Mutational analysis of a minibinder against a Kordiimonas substrate-binding protein

The target was a substrate-binding periplasmic protein from Kordiimonas.

Target sequence: MSHELGKRTGKGAKRLNYKKLFLASLLAIFTSAPSFATPVRLCNSTEFWPPYSFMKNDVMRGIHTQILDAAFADIGLDYELILLPWKRCQDRVAAGELDGIVGISYTEERGALFRFPSHEGEGDAITPLVPKQALSDVEFVVITHADTPAPVSISVATLPEPVGVLLGYRSAGTIAEAGKQAQIVAKQSSLFQMLERRRIASVVALRGAAIHYVSRSEQPLVIHEPALWSTPHFLAFGRNVELDNTSVNRIWQAIANVRGNKGLMAQLQAKVTTELAPCFNEQTTCD

Starting binder sequence: MKFRFKADNGNIVIIEPAIHDGEFRFKWQIYEEDDDMDPTGKPLGYLTEDEFADTKRELDVVRIE

Co-folded model of the target and the binder:
Amino acid sequence: MSHELGKRTGKGAKRLNYKKLFLASLLAIFTSAPSFATPVRLCNSTEFWPPYSFMKNDVMRGIHTQILDAAFADIGLDYELILLPWKRCQDRVAAGELDGIVGISYTEERGALFRFPSHEGEGDAITPLVPKQALSDVEFVVITHADTPAPVSISVATLPEPVGVLLGYRSAGTIAEAGKQAQIVAKQSSLFQMLERRRIASVVALRGAAIHYVSRSEQPLVIHEPALWSTPHFLAFGRNVELDNTSVNRIWQAIANVRGNKGLMAQLQAKVTTELAPCFNEQTTCD
Amino acid sequence: MKFRFKADNGNIVIIEPAIHDGEFRFKWQIYEEDDDMDPTGKPLGYLTEDEFADTKRELDVVRIE
């Protein structure tokens, strides 16, 4: 059988024998070349917002990348993480220069620029979101001293006053605008020390910071449930990129599968907690 | 007169004198790295003089104007 097919870009030729090889030695077949898909190019902000994303030793850490690593491995896809300032991540993905943006919450404006998980699986921003396909729920929690009467419910209106809030967090602005008696404090350590001394009645903080300081406190501090705010944050994709809706839906479903695996999530969260603990030490910081 | 510091979450905070509800305060806003150090939009809040003094004592607050 003559398989003397010269192919463009083909590699490898089957050798039948030396006589046939001599006649067919110029046949090139690309049948042995692996077809490597280009890695999905994801932009992650360089901002420090533990436990979700943070830099440690020039490597992006946190629960978002732990989930992405597991999800992409599960479906046999590769991704590349590009680190840029937040606005630049948004601009590059919206322009179709990068494929996706990590850790973005939904707004109507963002839905016009990016594809988010939707009820019907398309990238249309007007359908109900699929919270199970979020990377995380970014949570702010209420913390009190145990000797402070517990709030009857968890809302801005019921926060025991004075409320300690961190300078430099957007959540601090929200609480101040709601007219609560607030104490604006510049450092997380000072904020929790004031709570321990009962100079303030409650603290509003990220759950990760709350767990860190409460677990180390010699005072009976209480993290209240449910979270004061819980906002799903997604891996979202550009509308002008080559990744089709079938591919992005596979990725979102893989994320949901990781998020739904309680044992795996507990392992990933424990790893992040261990890596993060030095970042709250006043002698050691993370970027 | 403007001041700057880096919050524990890595946000750059710009602080400047303001009058708020007839009282002397220090308005504050988050400044993103890509911006030209001139925050836009509504301030996120207002510090009292005591709160700003506490911030200066605990953090590296730098005058930038």

All structures and binding effects reported here were predicted computationally, and none was measured in the laboratory.

For the first mutant, E33V with D34A, the predicted change in binding was a decrease from the starting design, which served as the template. In a binder loop, Glu33 had grazed target Pro85, and Asp34 had formed a salt bridge with target Arg88. Both acids became small nonpolar residues. The mutant could not be placed reliably on the target, so the cause remained unclear, and it was set aside.

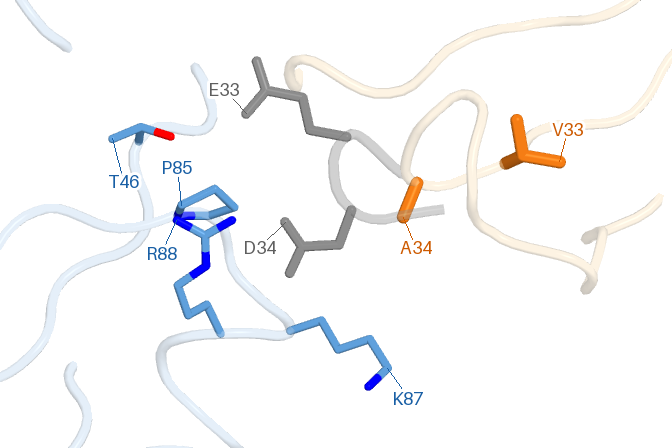
E33V and D34A overlaid on the template pose near target Pro85 and Arg88, with old side chains gray, new ones orange and target residues blue. The close-ups each come from a single predicted structure, whose polar contacts are dashed; the text follows the consensus of the predictions, so the two can differ.

Against the template, A7Y with D8N likely lost on predicted binding. Binder Ala7, in the first strand, had lightly touched target Leu167 and Gly168, while the adjacent Asp8 lay against target Lys187 and hydrogen-bonded to the Gln188 backbone. No dependable binding mode emerged. Crowding by tyrosine or loss of an acid beside the lysine may have contributed, and neither mutation was kept.

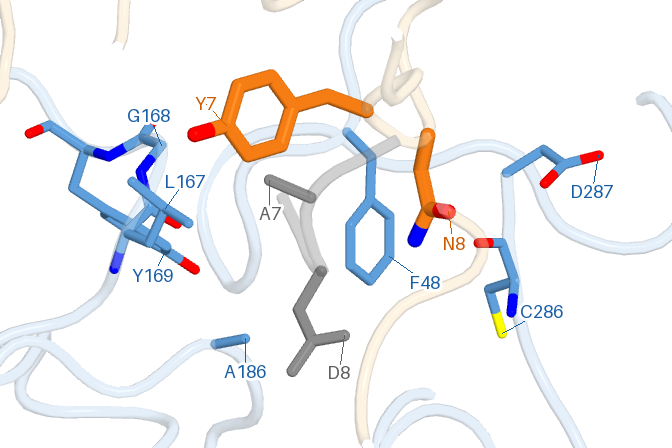
A7Y and D8N overlaid on the template pose near target Leu167, Gly168 and Tyr169.

Within the binding region, D8I, N9Y and E51S were together predicted to disfavor binding. Binder loop residues Asp8 and Asn9 and helix residue Glu51 had hydrogen-bonded to the target backbone at Gln188, Gly168 and Ile184, respectively. An isoleucine side chain cannot form such a bond, and tyrosine and serine differ in reach from the residues they replaced. These bonds may therefore have been lost, although the mutant's placement was uncertain. The template was unchanged.

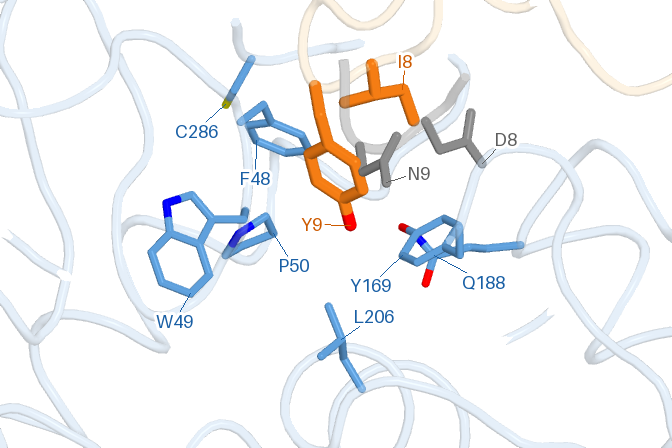
D8I and N9Y overlaid on the template pose near target Trp49, Tyr169 and Gln188.

When L47Y and E58K were introduced, the modelled complex was weaker. Leu47, in the binder's fourth strand, had rested on the hydrophobic target residues Leu167 and Ile184. Glu58, in the binder's helix, had contacted target Lys187 and hydrogen-bonded to Ser190. A bulky ring on that patch or a positive charge beside the lysine could have been unfavorable, but no trustworthy structure was available to separate them. Both mutations were dropped.

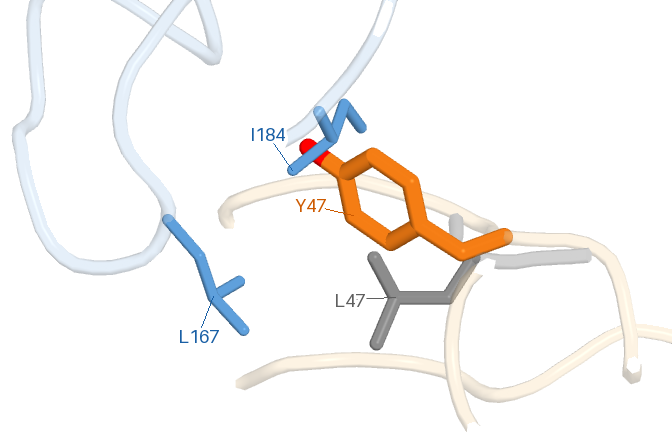
L47Y overlaid on the template pose beside target Leu167 and Ile184.

For P43D with E58Y, the computed change in binding was a decrease. Binder loop residue Pro43 had made no persistent target contact, whereas Glu58 had engaged target Lys187 and Ser190. Loss of the glutamate was one plausible cause, and loosening of the loop without its rigid proline was another. The mutant's position on the target was unresolved, and the template was retained.

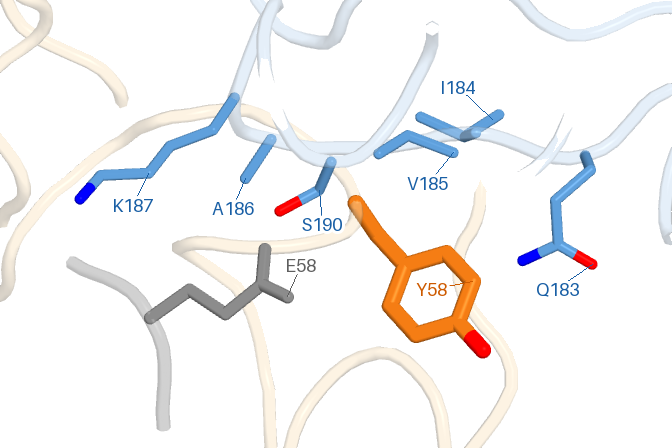
E58Y overlaid on the template pose near target Ala186, Lys187 and Ser190.

Compared with the template, N9D with E58F likely lost on predicted binding. Binder Asn9 had hydrogen-bonded to the backbone of target Gly168 and leaned on Tyr169. Aspartate lacks the amide's hydrogen-bond donor, and phenylalanine could not reproduce the bond from binder Glu58 to target Ser190. Either loss may have mattered, but the complex could not be modelled with confidence. Neither mutation was adopted.

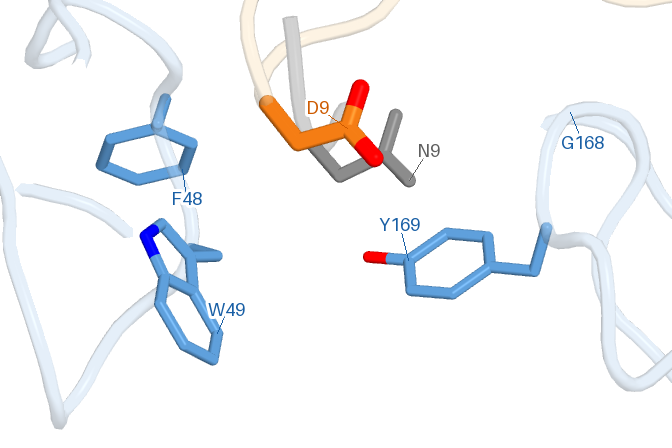
N9D overlaid on the template pose near target Gly168 and Tyr169.

D34A and D35N, within a binder loop, were predicted to favor binding strongly. Binder Asp34 had paired with target Arg88, whereas Ala34 contacted target Glu47 and hydrogen-bonded through its backbone to Ser45. Binder Asp35 had only brushed target Lys87, whereas Asn35 settled against target Trp49. Elsewhere, binder Lys6 and Glu33 gained salt bridges to target Glu47 and Arg170, respectively, and binder Asp36 gained a hydrogen bond to target His233.

Removing two neighboring negative charges may have let this acidic loop seat itself near target Glu47. D34A had also been present in the first mutant, so its effect apparently depended on the accompanying residues, perhaps on keeping binder Glu33. The double mutant became the template.

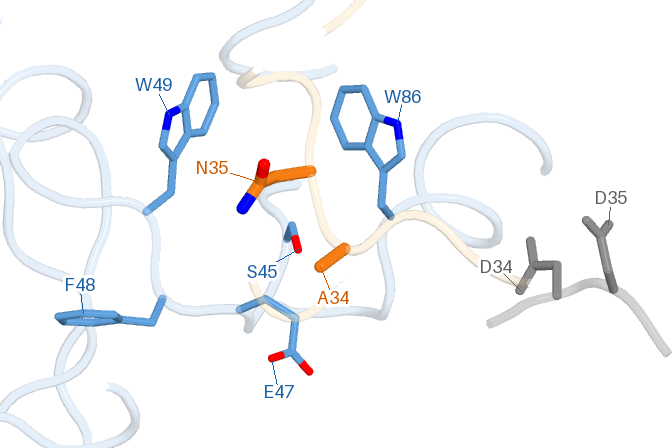
D34A and D35N near target Ser45, Glu47 and Trp49, with the previous binder overlaid on the new pose.

When Y31V, K42P and L44E were introduced, the predicted complex was tighter. Binder position 31, in the third strand, had no lasting target contact before or after, and position 44, in the fourth, stayed in marginal contact with target Gly173. In the intervening loop, Pro42 gave up the lysine's salt bridge to target Glu177 but lay against both Gly173 and Glu177. The hydrogen bond from binder Asp36 to target His233 also disappeared. Proline may have stiffened the loop against the target helix, although the contacts did not clearly explain the gain. All three mutations were carried forward.

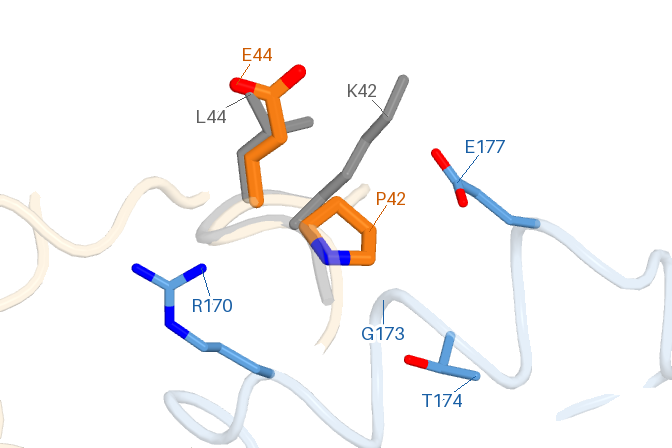
K42P and L44E beside target Gly173, Thr174 and Glu177.

For T40G with G41K, the predicted change in binding was a large decrease. Binder loop residue Thr40 had skimmed target Arg170, Ser171 and Thr174, and glycine there kept no regular contact. Binder Gly41 had made a backbone hydrogen bond to target Arg170, which Lys41 scarcely reached. Binder Asp38 also lost its packing with target Tyr169, and binder Pro39 left target Ser105 and His233, although binder Glu51 gained a hydrogen bond to target Gln183. The loop may have needed glycine's backbone freedom at position 41, or tolerated a positive charge near the arginine poorly. The mutant was discarded.

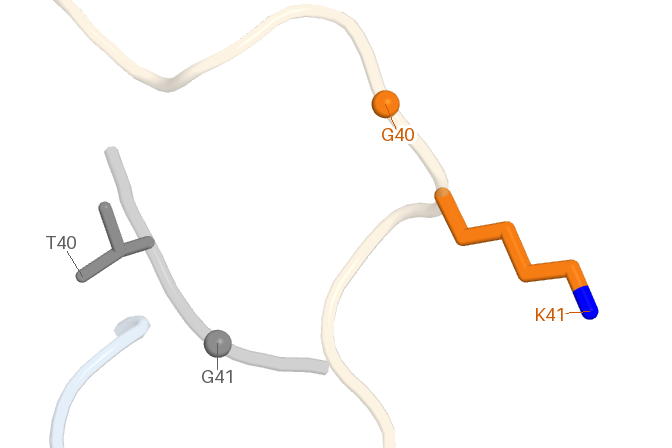
T40G and G41K, with the previous binder overlaid on the new pose.

Against the template, N35D with E58H likely tied on predicted binding. Binder residue 35 contacted target Trp49 as either amide or acid, suggesting that a neutral side chain was not essential there. Binder His58 still touched target Lys187 but lacked the glutamate's contact with Ala186 and its hydrogen bonds to Lys187 and Ser190. Other losses included the salt bridge from binder Lys6 to target Glu47. A new salt bridge from binder Asp8 to target Lys187 and a hydrogen bond from binder Asp54 to the target Ala186 backbone may have compensated. The template was kept.

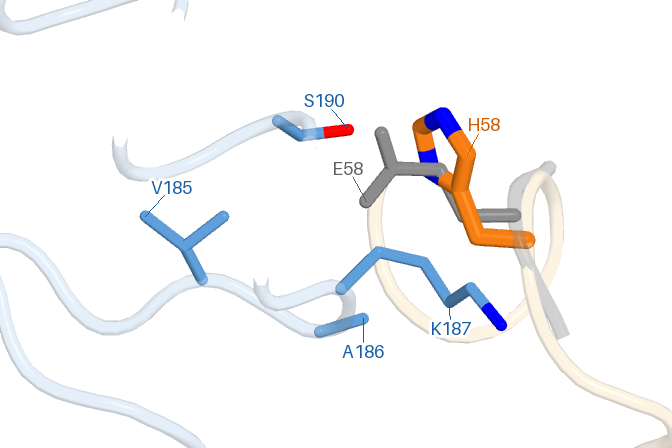
E58H beside target Ala186, Lys187 and Ser190.

Within the binding region, F5T and N35S were predicted to favor binding. Phe5, in the binder's first strand, had rested on target Leu167, which the smaller threonine hardly touched. Binder residue 35 shifted from target Trp49 to Glu47 on becoming serine. Binder Glu58 gained a hydrogen bond to the target Lys187 backbone, while binder Lys6 lost its salt bridge to target Glu47. Smaller side chains may have allowed a better overall fit, but the contacts offered no clear explanation. Both mutations entered the template.

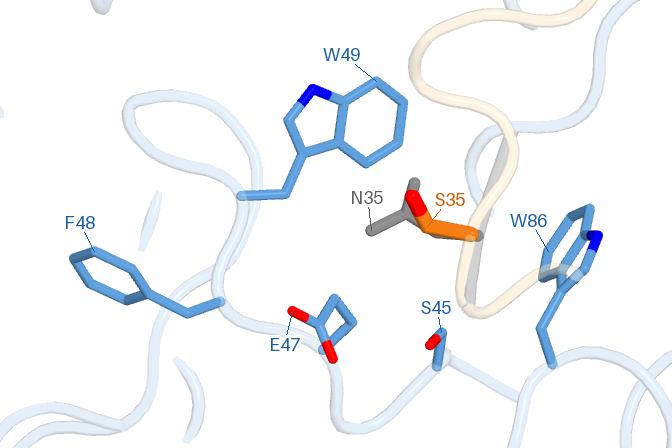
N35S near target Glu47, Phe48 and Trp49.

When E33R, D38A and L47V were introduced, the modelled complex was much weaker. Binder Glu33 had formed a salt bridge with target Arg170, whereas Arg33 put a positive charge close to target Arg110 and Arg170. In the same loop, Asp38 had nestled among target Phe140, Tyr169, Arg170 and Ser171, hydrogen-bonding to the backbone of the last two and to the serine side chain. Aspartate suits such a site because backbone amides at the start of a helix are free to donate hydrogen bonds. Alanine made only glancing contacts. Binder Val47 retained target Ile184 but no longer reached Leu167. Each mutation could have contributed, and new packing elsewhere, including binder Met37 against target Tyr169, evidently did not compensate. None was retained.

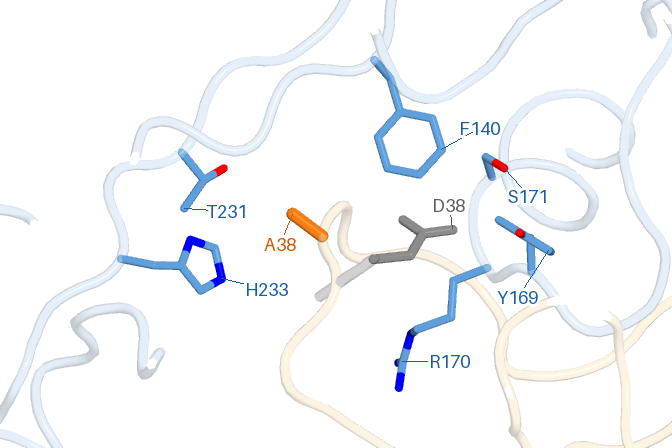
D38A among target Phe140, Tyr169, Arg170 and Ser171.

For P42Y with L59W, the computed change in binding was a decrease. Both binder loop positions kept their contacts and added others. Binder Tyr42 reached target Thr174, with a hydrogen bond from its own backbone, and binder Trp59 reached target Leu167 as well as Ala186 and Lys187. However, binder Asp38 lost its hydrogen bond and packing with target Ser171. The larger rings may have gained contact at the cost of unsettling that site, and the template stood.

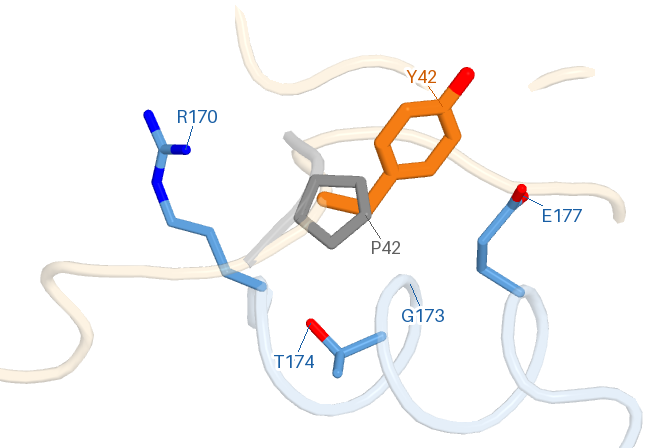
P42Y beside target Gly173, Thr174 and Glu177.

Against the template, N11M with E51Y likely lost on predicted binding. Asn11, in the binder's second strand, had hydrogen-bonded to the backbone of target Gly168, which methionine merely grazed. Binder Glu51 had hydrogen-bonded to target Gln183 and the Ile184 backbone, whereas tyrosine only lay against Gln183. Binder Trp28 and Asp38 also lost packing with target Ala172 and Ser171, respectively. Exchanging directed polar bonds for looser contact was a plausible cause, and neither mutation was kept.

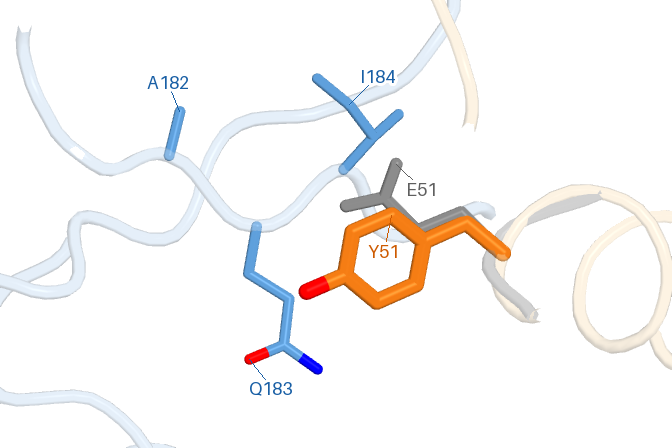
E51Y beside target Ala182, Gln183 and Ile184.

The best design was the template established by F5T and N35S. Relative to the start it carried F5T, Y31V, D34A, D35S, K42P and L44E. It was predicted to bind far better, and its interface was modelled with confidence.

Final binder sequence: MKFRTKADNGNIVIIEPAIHDGEFRFKWQIVEEASDMDPTGPPEGYLTEDEFADTKRELDVVRIE

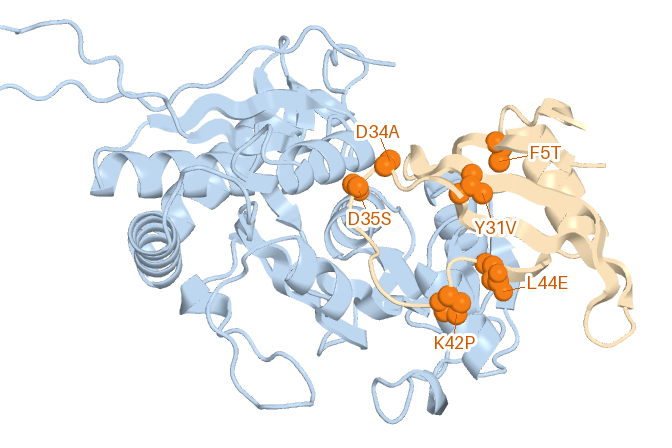
The whole final complex, with the target pale blue, the binder pale orange and side chains that differ from the start as orange spheres.

Overall, the predictions favored a binder loop spanning residues 33 to 43 that placed acids at specific target sites: Glu33 at target Arg170, Asp36 at target Arg110 and Ser105, and Asp38 at the target helix beginning with Arg170 and Ser171. The favored loop had small residues at 34 and 35, glycine at 41 and proline at 42. Its Met37 lay against target Trp49 and Leu206, and its Pro39 against target His233, although these two and Asp36 were never varied. Outside the loop, the models favored polar binder side chains at 8, 9, 11, 51 and 58 that could hydrogen-bond to the target backbone, with hydrophobic Trp28 and Leu47 covering target Leu167.

Because mutations were always combined, individual preferences remained inferences. The predictions argued against positive charge at binder positions 33 and 41, shorter side chains at 38 and 47, nonpolar replacements for the hydrogen-bonding residues, and new aromatic bulk at the interface, even where it added contacts.